# Minibinder design against a bacterial histidine phosphatase family protein

The target is a bacterial protein of the histidine phosphatase family.

Target sequence: MRTLLVMRHAKSDQHVAGVADHDRPLNARGLATAPRMGAWMAEHGLTPDVILSSTAARARHTAERVAAACGFAGDVVAERGLYDTSPDAYLETVRRLAGDAGTVLLVGHNPTVEALVERLTGSAVAMPTAALAQVDLDLGAWADLRPSSRGRLAGPWRPRDLFAAGPA

Starting binder: MRRRRRSRRERREEMISELKRDMKRIMEALNNLQKKGEPDEEEIQFYKEALQDLEEPYLKAQEEQRREEEEERRR

Predicted complex (target, then binder):
């Protein structure tokens, strides 16, 4: 069995003068949220063996903070093919780069992360910034991952739900 | 341009700097929230917990750096 963790990047600044969309940074909320998600993942046995990210600053920086907080010892692998693209490109990147990992974290963008989760599970779920979905796949190898592959959804887990300070 | 491979020392130094910068930005956001006439206590608590979560890896990385510097002086 193989596990694909799908995360949408944490919250970013929307309009930064002189900065292209690809390079828009995380805001303070995003910087606070990403490591909290990483720590939560470690506490719940979801520490990845491989981390793949879009090259966009907000995705890469989310992945880096998650990696540090969950104790991931490797390097985040940033792929331009995960920026401004389709769920099929996400699956191809996992197929090509996941190796023999038991658990892969993929940090990307909406609407593609929502579409990917729906493609793999049949469930349409909202993925706000820093949300995490777990997809458990009956695969012997990541090389067997196909657009028609199906898995079981756990989550999604959303920062607002996980880190709420008592009853609203 | 291809990035060269970073040493363990360089990675730790970058992590210490990153943590310090992130904690500063979060602290600034927390301070601004606390100055509001009707502070959002849930958001304030969120930022406080985020700072607590960053403190341990920051202190651990600093200690590992100090130990390495001591070992280098003994050589």
């Amino acid at each position: 069995m193989r596990t694909l963790l799908v995360m949408r990047h944490a919250k970013s600044d929307q309009h930064v003068a002189g900065v292209a969309d690809h390079d828009r940074p995380l805001n303070a909320r995003g910087l606070a949220t990403a490591p909290r998600m990483g720590a939560w993942m470690a506490e719940h046995g979801l520490t990845p063996d491989v981390i793949l990210s879009s090259t966009a600053a907000r995705a890469r920086h989310t992945a880096e903070r998650v990696a540090a907080a969950c104790g991931f010892a490797g390097d985040v692998v940033a792929e331009r093919g995960l920026y401004d693209t389709s769920p099929d490109a996400y699956l191809e990147t996992v197929r090509r780069l996941a190796g023999d990992a038991g658990t892969v974290l993929l940090v990307g963008h909406n609407p593609t992360v929502e579409a990917l989760v729906e493609r793999l599970t049949g469930s349409a779920v909202a993925m706000p910034t820093a949300a995490l979905a777990q997809v458990d796949l009956d695969l012997g190898a990541w090389a067997d991952l196909r657009p028609s592959s199906r898995g079981r959804l756990a989550g999604p887990w959303r920062p607002r739900d996980l880190f709420a300070a008592g009853p609203a | 341009m291809r990035r060269r491979r970073r040493s363990r020392r360089e990675r730790r130094e970058e992590m210490i700097s990153e943590l310090k910068r992130d904690m500063k930005r979060i602290m600034e956001a927390l301070n601004n929230l606390q100055k509001k006439g009707e502070p959002d206590e849930e958001e304030i608590q969120f930022y406080k917990e985020a700072l607590q979560d960053l403190e341990e890896p920051y202190l651990k990385a600093q200690e590992e750096q100090r130990r390495e510097e001591e070992e280098e002086r003994r050589r």

All structures and binding effects described here are inferred by computation, and none has been observed.

Variant 1. E43P replaces a glutamate in the binder's second helix that forms a salt bridge with target R29. Taken alone, this mutation is predicted to leave binding far weaker than in the starting design, which remains the incumbent. The pose shifts, P43 only grazes target E92 and R95, and binder R25 loses its hold on target L26 and L31. Proline removes both the charge and a backbone hydrogen-bond donor, so either the lost bridge or a distorted helix could be responsible.

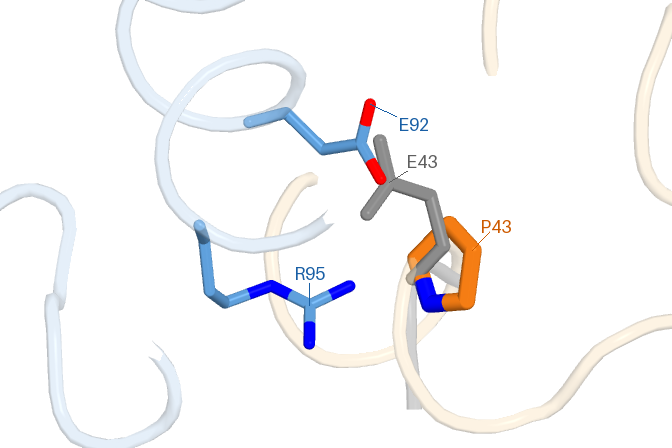
E43P near target E92 and R95, with the old binder laid onto the new pose, the old side chain gray, the new one orange and target residues blue. The close-ups each come from a single predicted structure, whose polar contacts are dashed; a bond that most other predictions lack is treated as absent in the text.

Variant 2. E42V changes the neighboring glutamate, which has no steady contact with the target. The modelled interaction keeps about the strength of the incumbent's, and the mutation is not retained. V42 makes no lasting contact either, though binder E43 now packs against target R29. Position 42 probably lies too far out for its charge to matter.

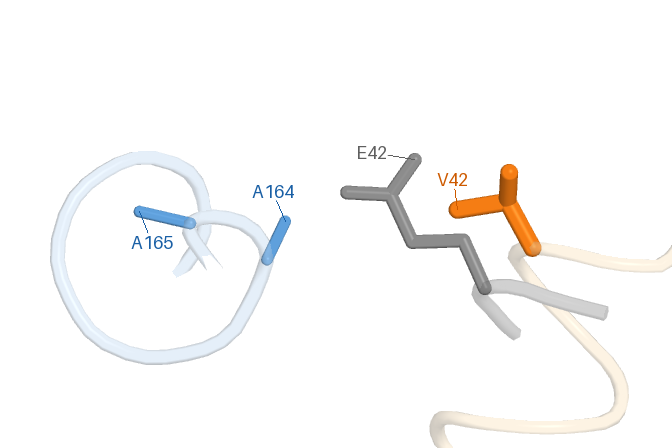
E42V, shown with target A164 and A165.

Variant 3. R6H, I26V, E43D and L54F arrive together. In the first helix, R6 brushes target D75 and I26 packs against target L31 and A32; in the second, E43 pairs with target R29 and L54 rests on target P35. The binder is now expected to bind less readily, so the incumbent stays. H6 makes no steady contact, V26 reaches only A32, D43 keeps the bridge, and F54 covers both A32 and P35. Binder F46 also loses contact with target R36. Resizing side chains around A32 may upset a close fit, but no single mutation can be blamed.

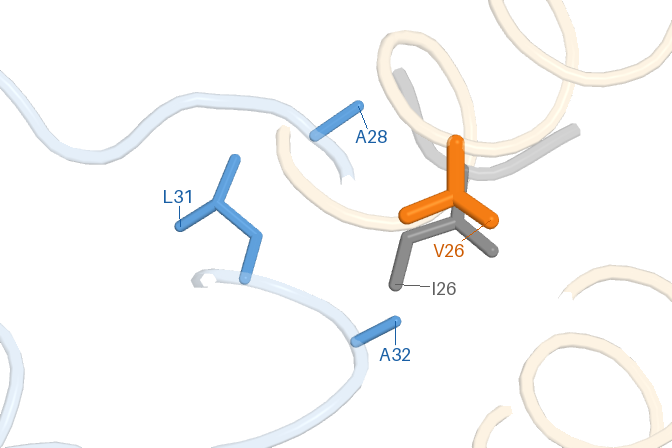
I26V, shown with target A28, L31 and A32.

Variant 4. This variant combines R21E, E42M, F46L and L54R. R21 and E42 have no steady target contact, while F46 spreads across target R29, A32, T33, R36 and F163, and L54 packs on target P35. Together, the mutations push predicted binding sharply downward and are dropped. In a shifted pose, L46 touches only A32, R54 hydrogen-bonds to the backbone of target L31, M42 skims target A165, and E21 stays free. The bridge from binder E43 is gone, as is the packing of binder I26 and Y47 on A32. Losing a broad ring and putting charge on a nonpolar patch are both plausible causes.

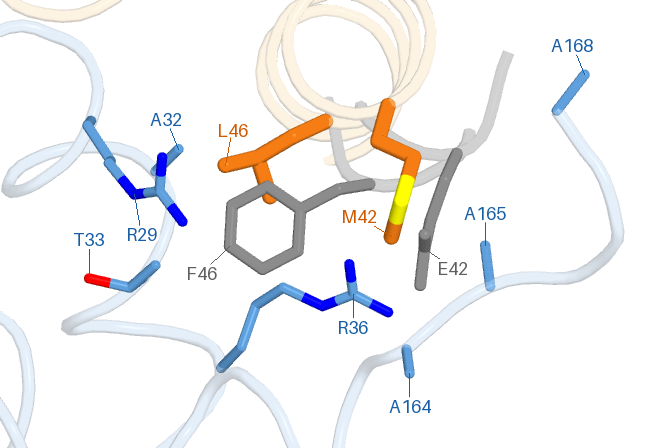
F46L and E42M, shown with target R29, A32, T33, R36, A164, A165 and A168.

Variant 5. I26L, E42T, F46Q and Y47E change the isoleucine on target L31 and A32, the free glutamate at 42, and two adjacent aromatics: F46, centered on target A32 and T33, and Y47, which lies on target A28, R29 and A32. This variant is predicted to bind much less tightly than the incumbent and is set aside. The model cannot place it with confidence, so no new contacts can be described. Exchanging both rings for polar side chains probably strips away much of the surface that seats the binder.

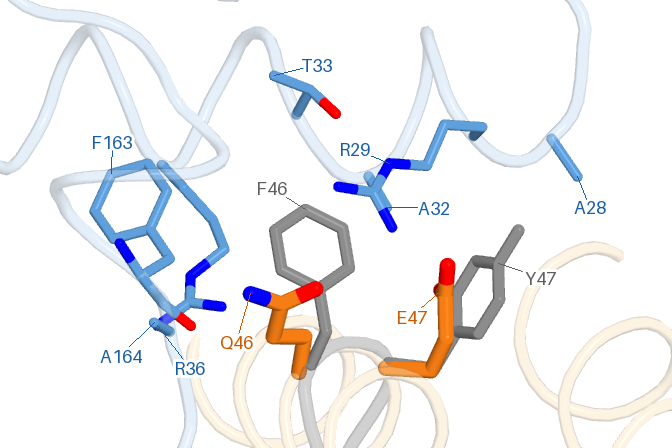
F46Q and Y47E laid onto the earlier design's pose, with target A28, R29, A32, T33, R36, F163 and A164.

Variant 6. Y47V changes only the tyrosine that covers target A28, R29 and A32. The computed interaction loses a great deal of strength against the incumbent, which stands. V47 has no steady target contact, and new packing between binder E43 and R29 does not compensate. Being hydrophobic is evidently not enough here: the position seems to need the reach and flat face of a ring to meet the small alanines and the arginine's aliphatic stem.

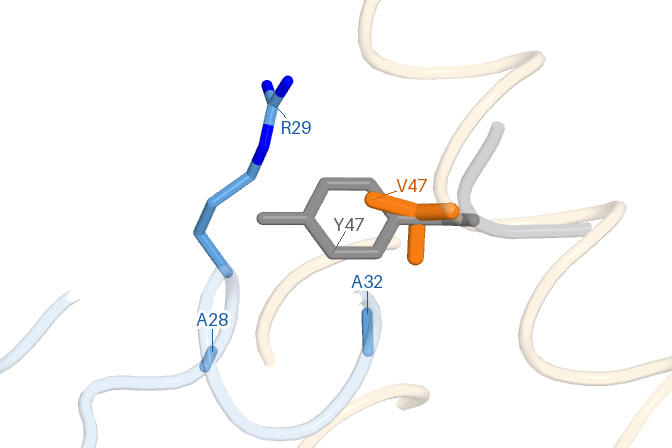
Y47V, shown with target A28, R29 and A32.

Variant 7. R12E, R21Q, E42P and Y58V all replace binder residues with no steady target contact. The binder is predicted to bind about as before, and none is carried forward. P42 packs against target A165 while the others remain free. Elsewhere, binder D53 settles against target P35 and A39, and binder P57 against target A68, without an evident gain. Proline may be tolerated at 42 because it is near the start of the helix and displaces no salt bridge to the target.

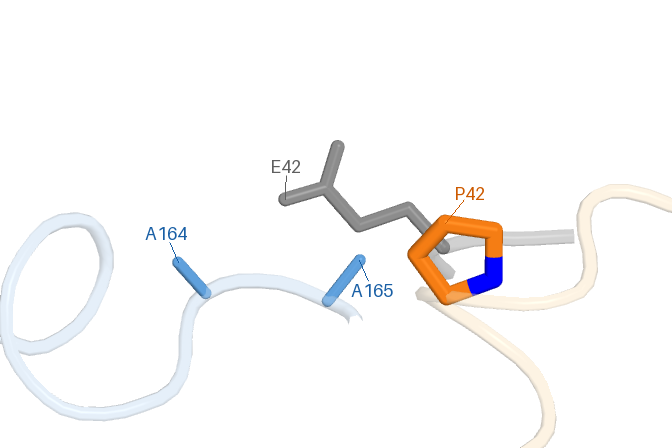
E42P, shown with target A164 and A165.

Variant 8. D53V replaces an aspartate in the second helix that forms a salt bridge with target R36. The mutation moves predicted binding upward, and this variant becomes the incumbent. V53 packs against target P35 and A39, and binder P57 gains contact with target A68. Valine probably suits the nonpolar proline and alanine better than a carboxylate, which is costly to take out of water. That fit appears to be worth more than the bridge it replaces.

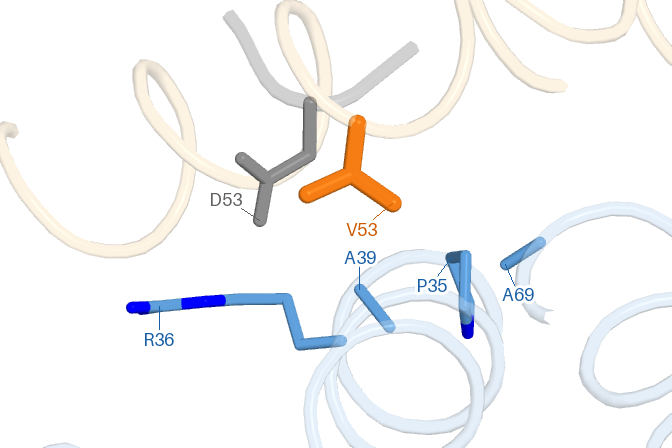
D53V, shown with target P35, R36, A39 and A69.

Variant 9. E42A, Q52R, P57A and K60R all fall in the second helix. In the incumbent, E42 packs on target A165 and P57 on target A68, while Q52 and K60 have no steady contact. With the four taken as a set, the binder is predicted to bind more tightly, and all four join D53V in the new incumbent. A42 only brushes A165, R52 stays free, A57 keeps the A68 contact, and R60 hydrogen-bonds to the backbone of target A68 and A69. Replacing a mid-helix proline with alanine could steady the helix, but the variant does not reveal which mutation matters.

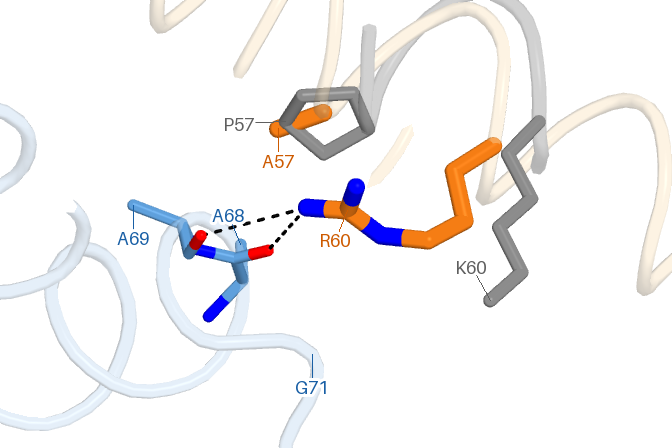
K60R and P57A, shown with target A68, A69 and G71.

Variant 10. R11N, D22Q, E49D and A50V touch both helices. R11 and D22 form salt bridges with target D75 and R65 respectively, E49 packs on target R36, and A50 sits against target A32 and R36. The modelled interaction is far weaker than the incumbent's, and the set is discarded. The pose shifts and both bridges disappear: N11 packs and hydrogen-bonds at target A73, and Q22 merely packs on R65. D49 loses contact, while V50 keeps alanine's partners. Binder F46 comes off target T33, and binder Y47 stops packing on target R29. Lost charge pairing or crowding at position 50 could each contribute.

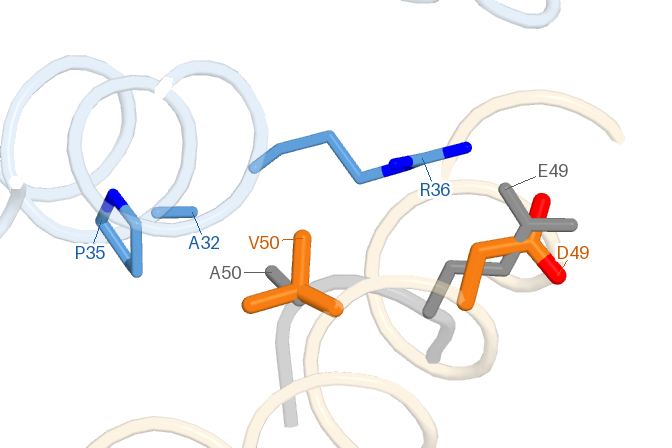
A50V and E49D, shown with target A32, P35 and R36.

Variant 11. K35G removes a side chain near the end of the first helix that has no steady target contact. The binder is expected to bind about as readily as the incumbent, which is kept. G35 makes no contact either. Glycine can loosen a helix, but any such cost seems small this far from the interface.

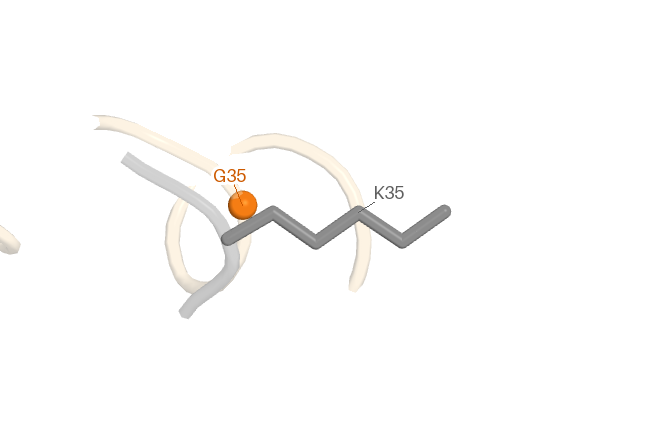
K35G, with no target residue near enough to draw.

Variant 12. F46V changes only the ring that spans target R29, A32, T33, R36 and F163. It pushes computed binding downward and is not kept. V46 just grazes R29 and R36, and binder Y47 gains packing on target A28 but loses a hydrogen bond to the R29 backbone. A short, branched side chain probably cannot cover this wide patch, which also fits the reduced contact of leucine in variant 4.

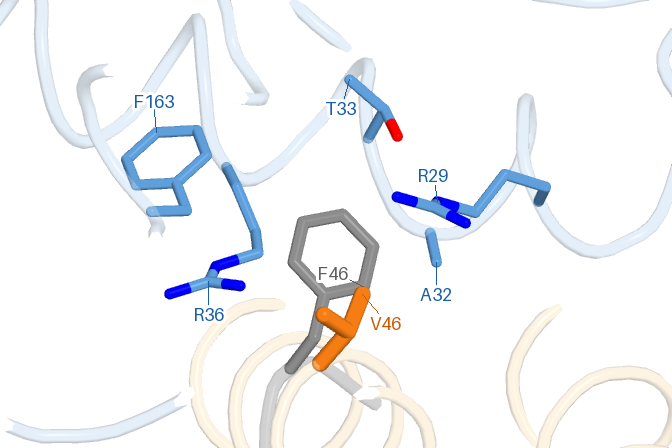
F46V, shown with target R29, A32, T33, R36 and F163.

Variant 13. This variant carries E43D, Y47D, E49N and R60W. E43 bridges to target R29, Y47 packs on target R29 and A32 and bonds to the R29 backbone, E49 lies against target R36, and R60 bonds to the backbone of target A68 and A69. The variant is expected to bind far less tightly, leaving the incumbent in place. No reliable pose emerges. Losing the tyrosine is a likely contributor, since Y47V alone is very costly in the predictions, though the other mutations may add to the damage.

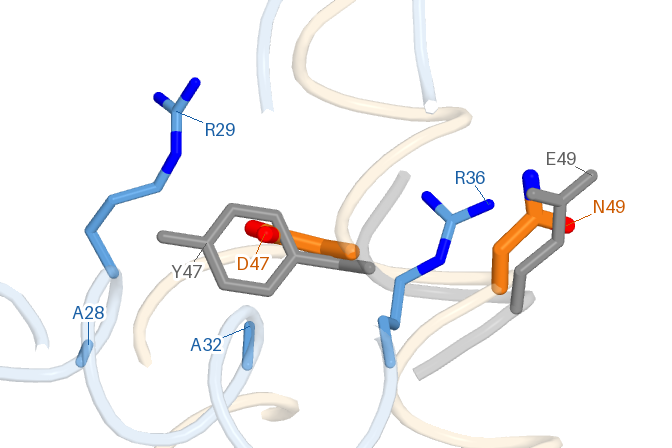
Y47D and E49N, shown with target A28, R29, A32 and R36.

Variant 14. E49R reverses the charge of a binder residue that packs against target R36. The predicted interaction holds roughly the incumbent's strength, and the glutamate stays. R49 still packs on R36 despite bringing like charges together. The contact may depend more on a long side chain than on its charge, with the tips free to turn toward water.

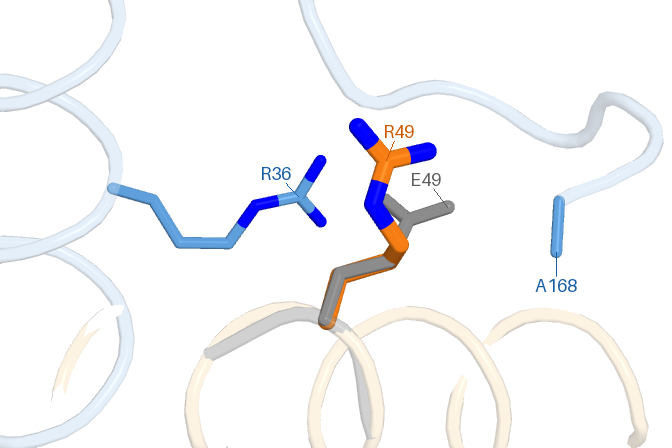
E49R, shown with target R36 and A168.

Variant 15. R60A removes the binder arginine that hydrogen-bonds to the backbone of target A68 and A69. Modelled binding is about as before, and the incumbent keeps R60. A60 has no steady target contact, so those bonds appear dispensable, perhaps because water satisfies the exposed backbone equally well. They are therefore unlikely to explain the predicted gain in variant 9 on their own.

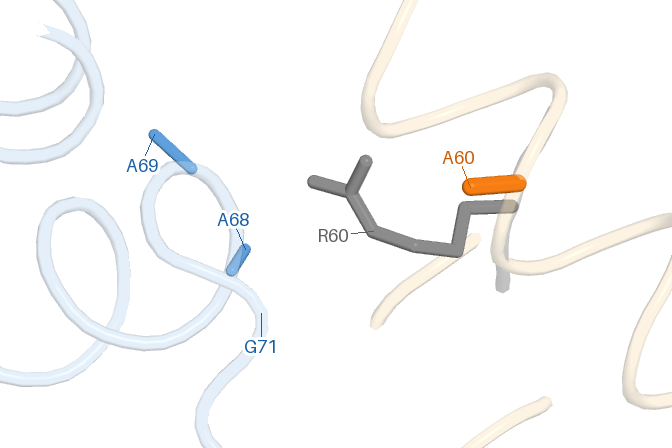
R60A, shown with target A68, A69 and G71.

Variant 16. R11K, R25K, E38N and E68D are applied together. R11 packs and pairs with target D75, R25 packs on target L31, and binder E38, in the loop, and E68, in the second helix, have no steady contact. The set leaves predicted binding essentially where it was and is not adopted. Both lysines keep the arginines' contacts, and N38 and D68 stay free, while binder Y47 loses its bond to the backbone of target R29. Lysine seems to supply enough charge and aliphatic length, and the tyrosine's hydrogen bond looks less important than its packing.

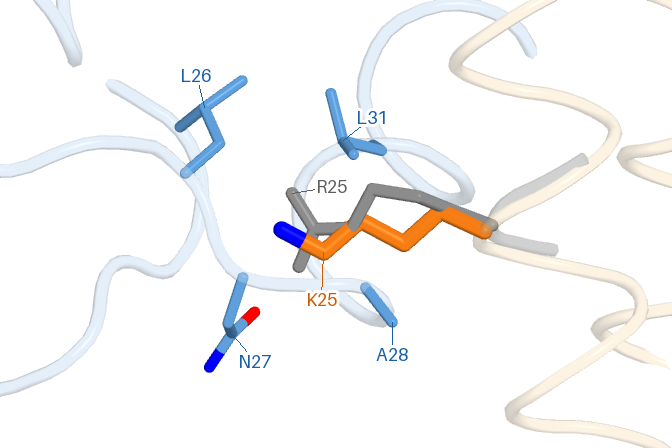
R25K, shown with target L26, N27, A28 and L31.

Variant 17. E18L replaces a first-helix glutamate that bridges to target R65 but also lies near the like charge of target E64. On its own, it is predicted to give binding about as tight as the incumbent's, and it is not carried forward. L18 packs against R65, and binder Y47 gains contact with target A28. Removing an attraction and a repulsion together may roughly cancel out.

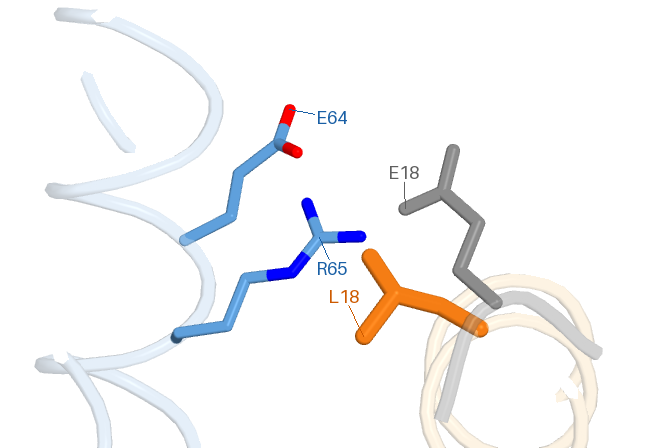
E18L, shown with target E64 and R65.

Variant 18. I26M changes the first-helix residue that, in the incumbent, packs on target A32. The computed interaction keeps about the same strength, and the incumbent is unchanged. M26 reaches target L31 as well as A32, and binder R25 gains packing on target A28. The added contacts bring no evident benefit, possibly because holding a flexible methionine in place offsets them.

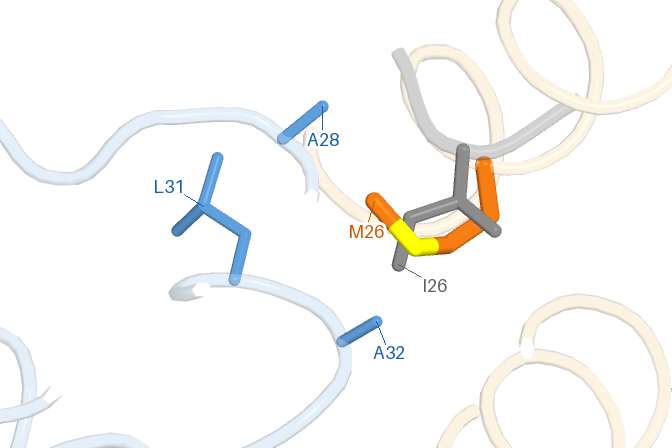
I26M, shown with target A28, L31 and A32.

The best design overall is variant 9, which differs from the start by E42A, Q52R, D53V, P57A and K60R. It is predicted to bind better than the starting design, and its interface is modelled with confidence.

Final binder: MRRRRRSRRERREEMISELKRDMKRIMEALNNLQKKGEPDEAEIQFYKEALRVLEEAYLRAQEEQRREEEEERRR

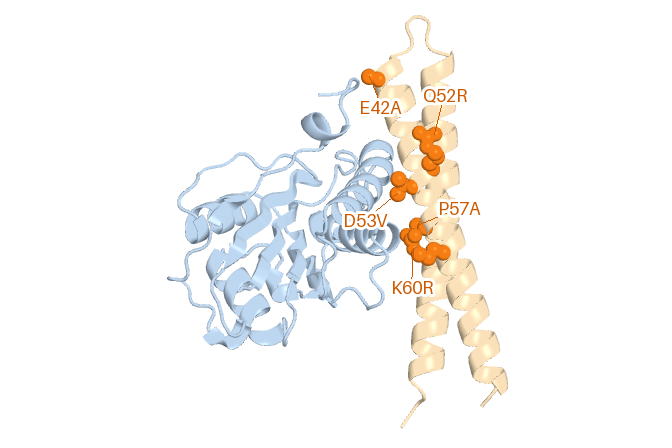
The final complex, with the target pale blue, the binder pale orange and the side chains that differ from the start as orange spheres.

The predictions favor a binder that covers the target helix from A28 to A39 with well-fitted nonpolar side chains. Binder F46 and Y47 carry this interface, lying over target A32 and the stems of R29 and R36. Both are best kept aromatic, since valine at either costs predicted affinity and every variant with a polar replacement lacks a dependable pose. At binder position 53, valine against target P35 and A39 is preferred to an aspartate paired with R36, the only gain traced to a single mutation. Isoleucine or methionine serves at 26. A small residue at 50, leucine at 54 and alanine at 57 are sensible to keep, although none is tested alone.

Around that core, the favored design has an acid at binder 43 for target R29, an acid at 22 for target R65, and arginine or lysine at 11 for target D75, though the separate worth of these bridges is unresolved. Binder positions 18, 35, 42, 49 and 60 tolerate the single substitutions tried. The predictions argue against proline at 43, against shrinking either aromatic, and against assuming that an extra hydrogen bond or salt bridge means tighter predicted binding.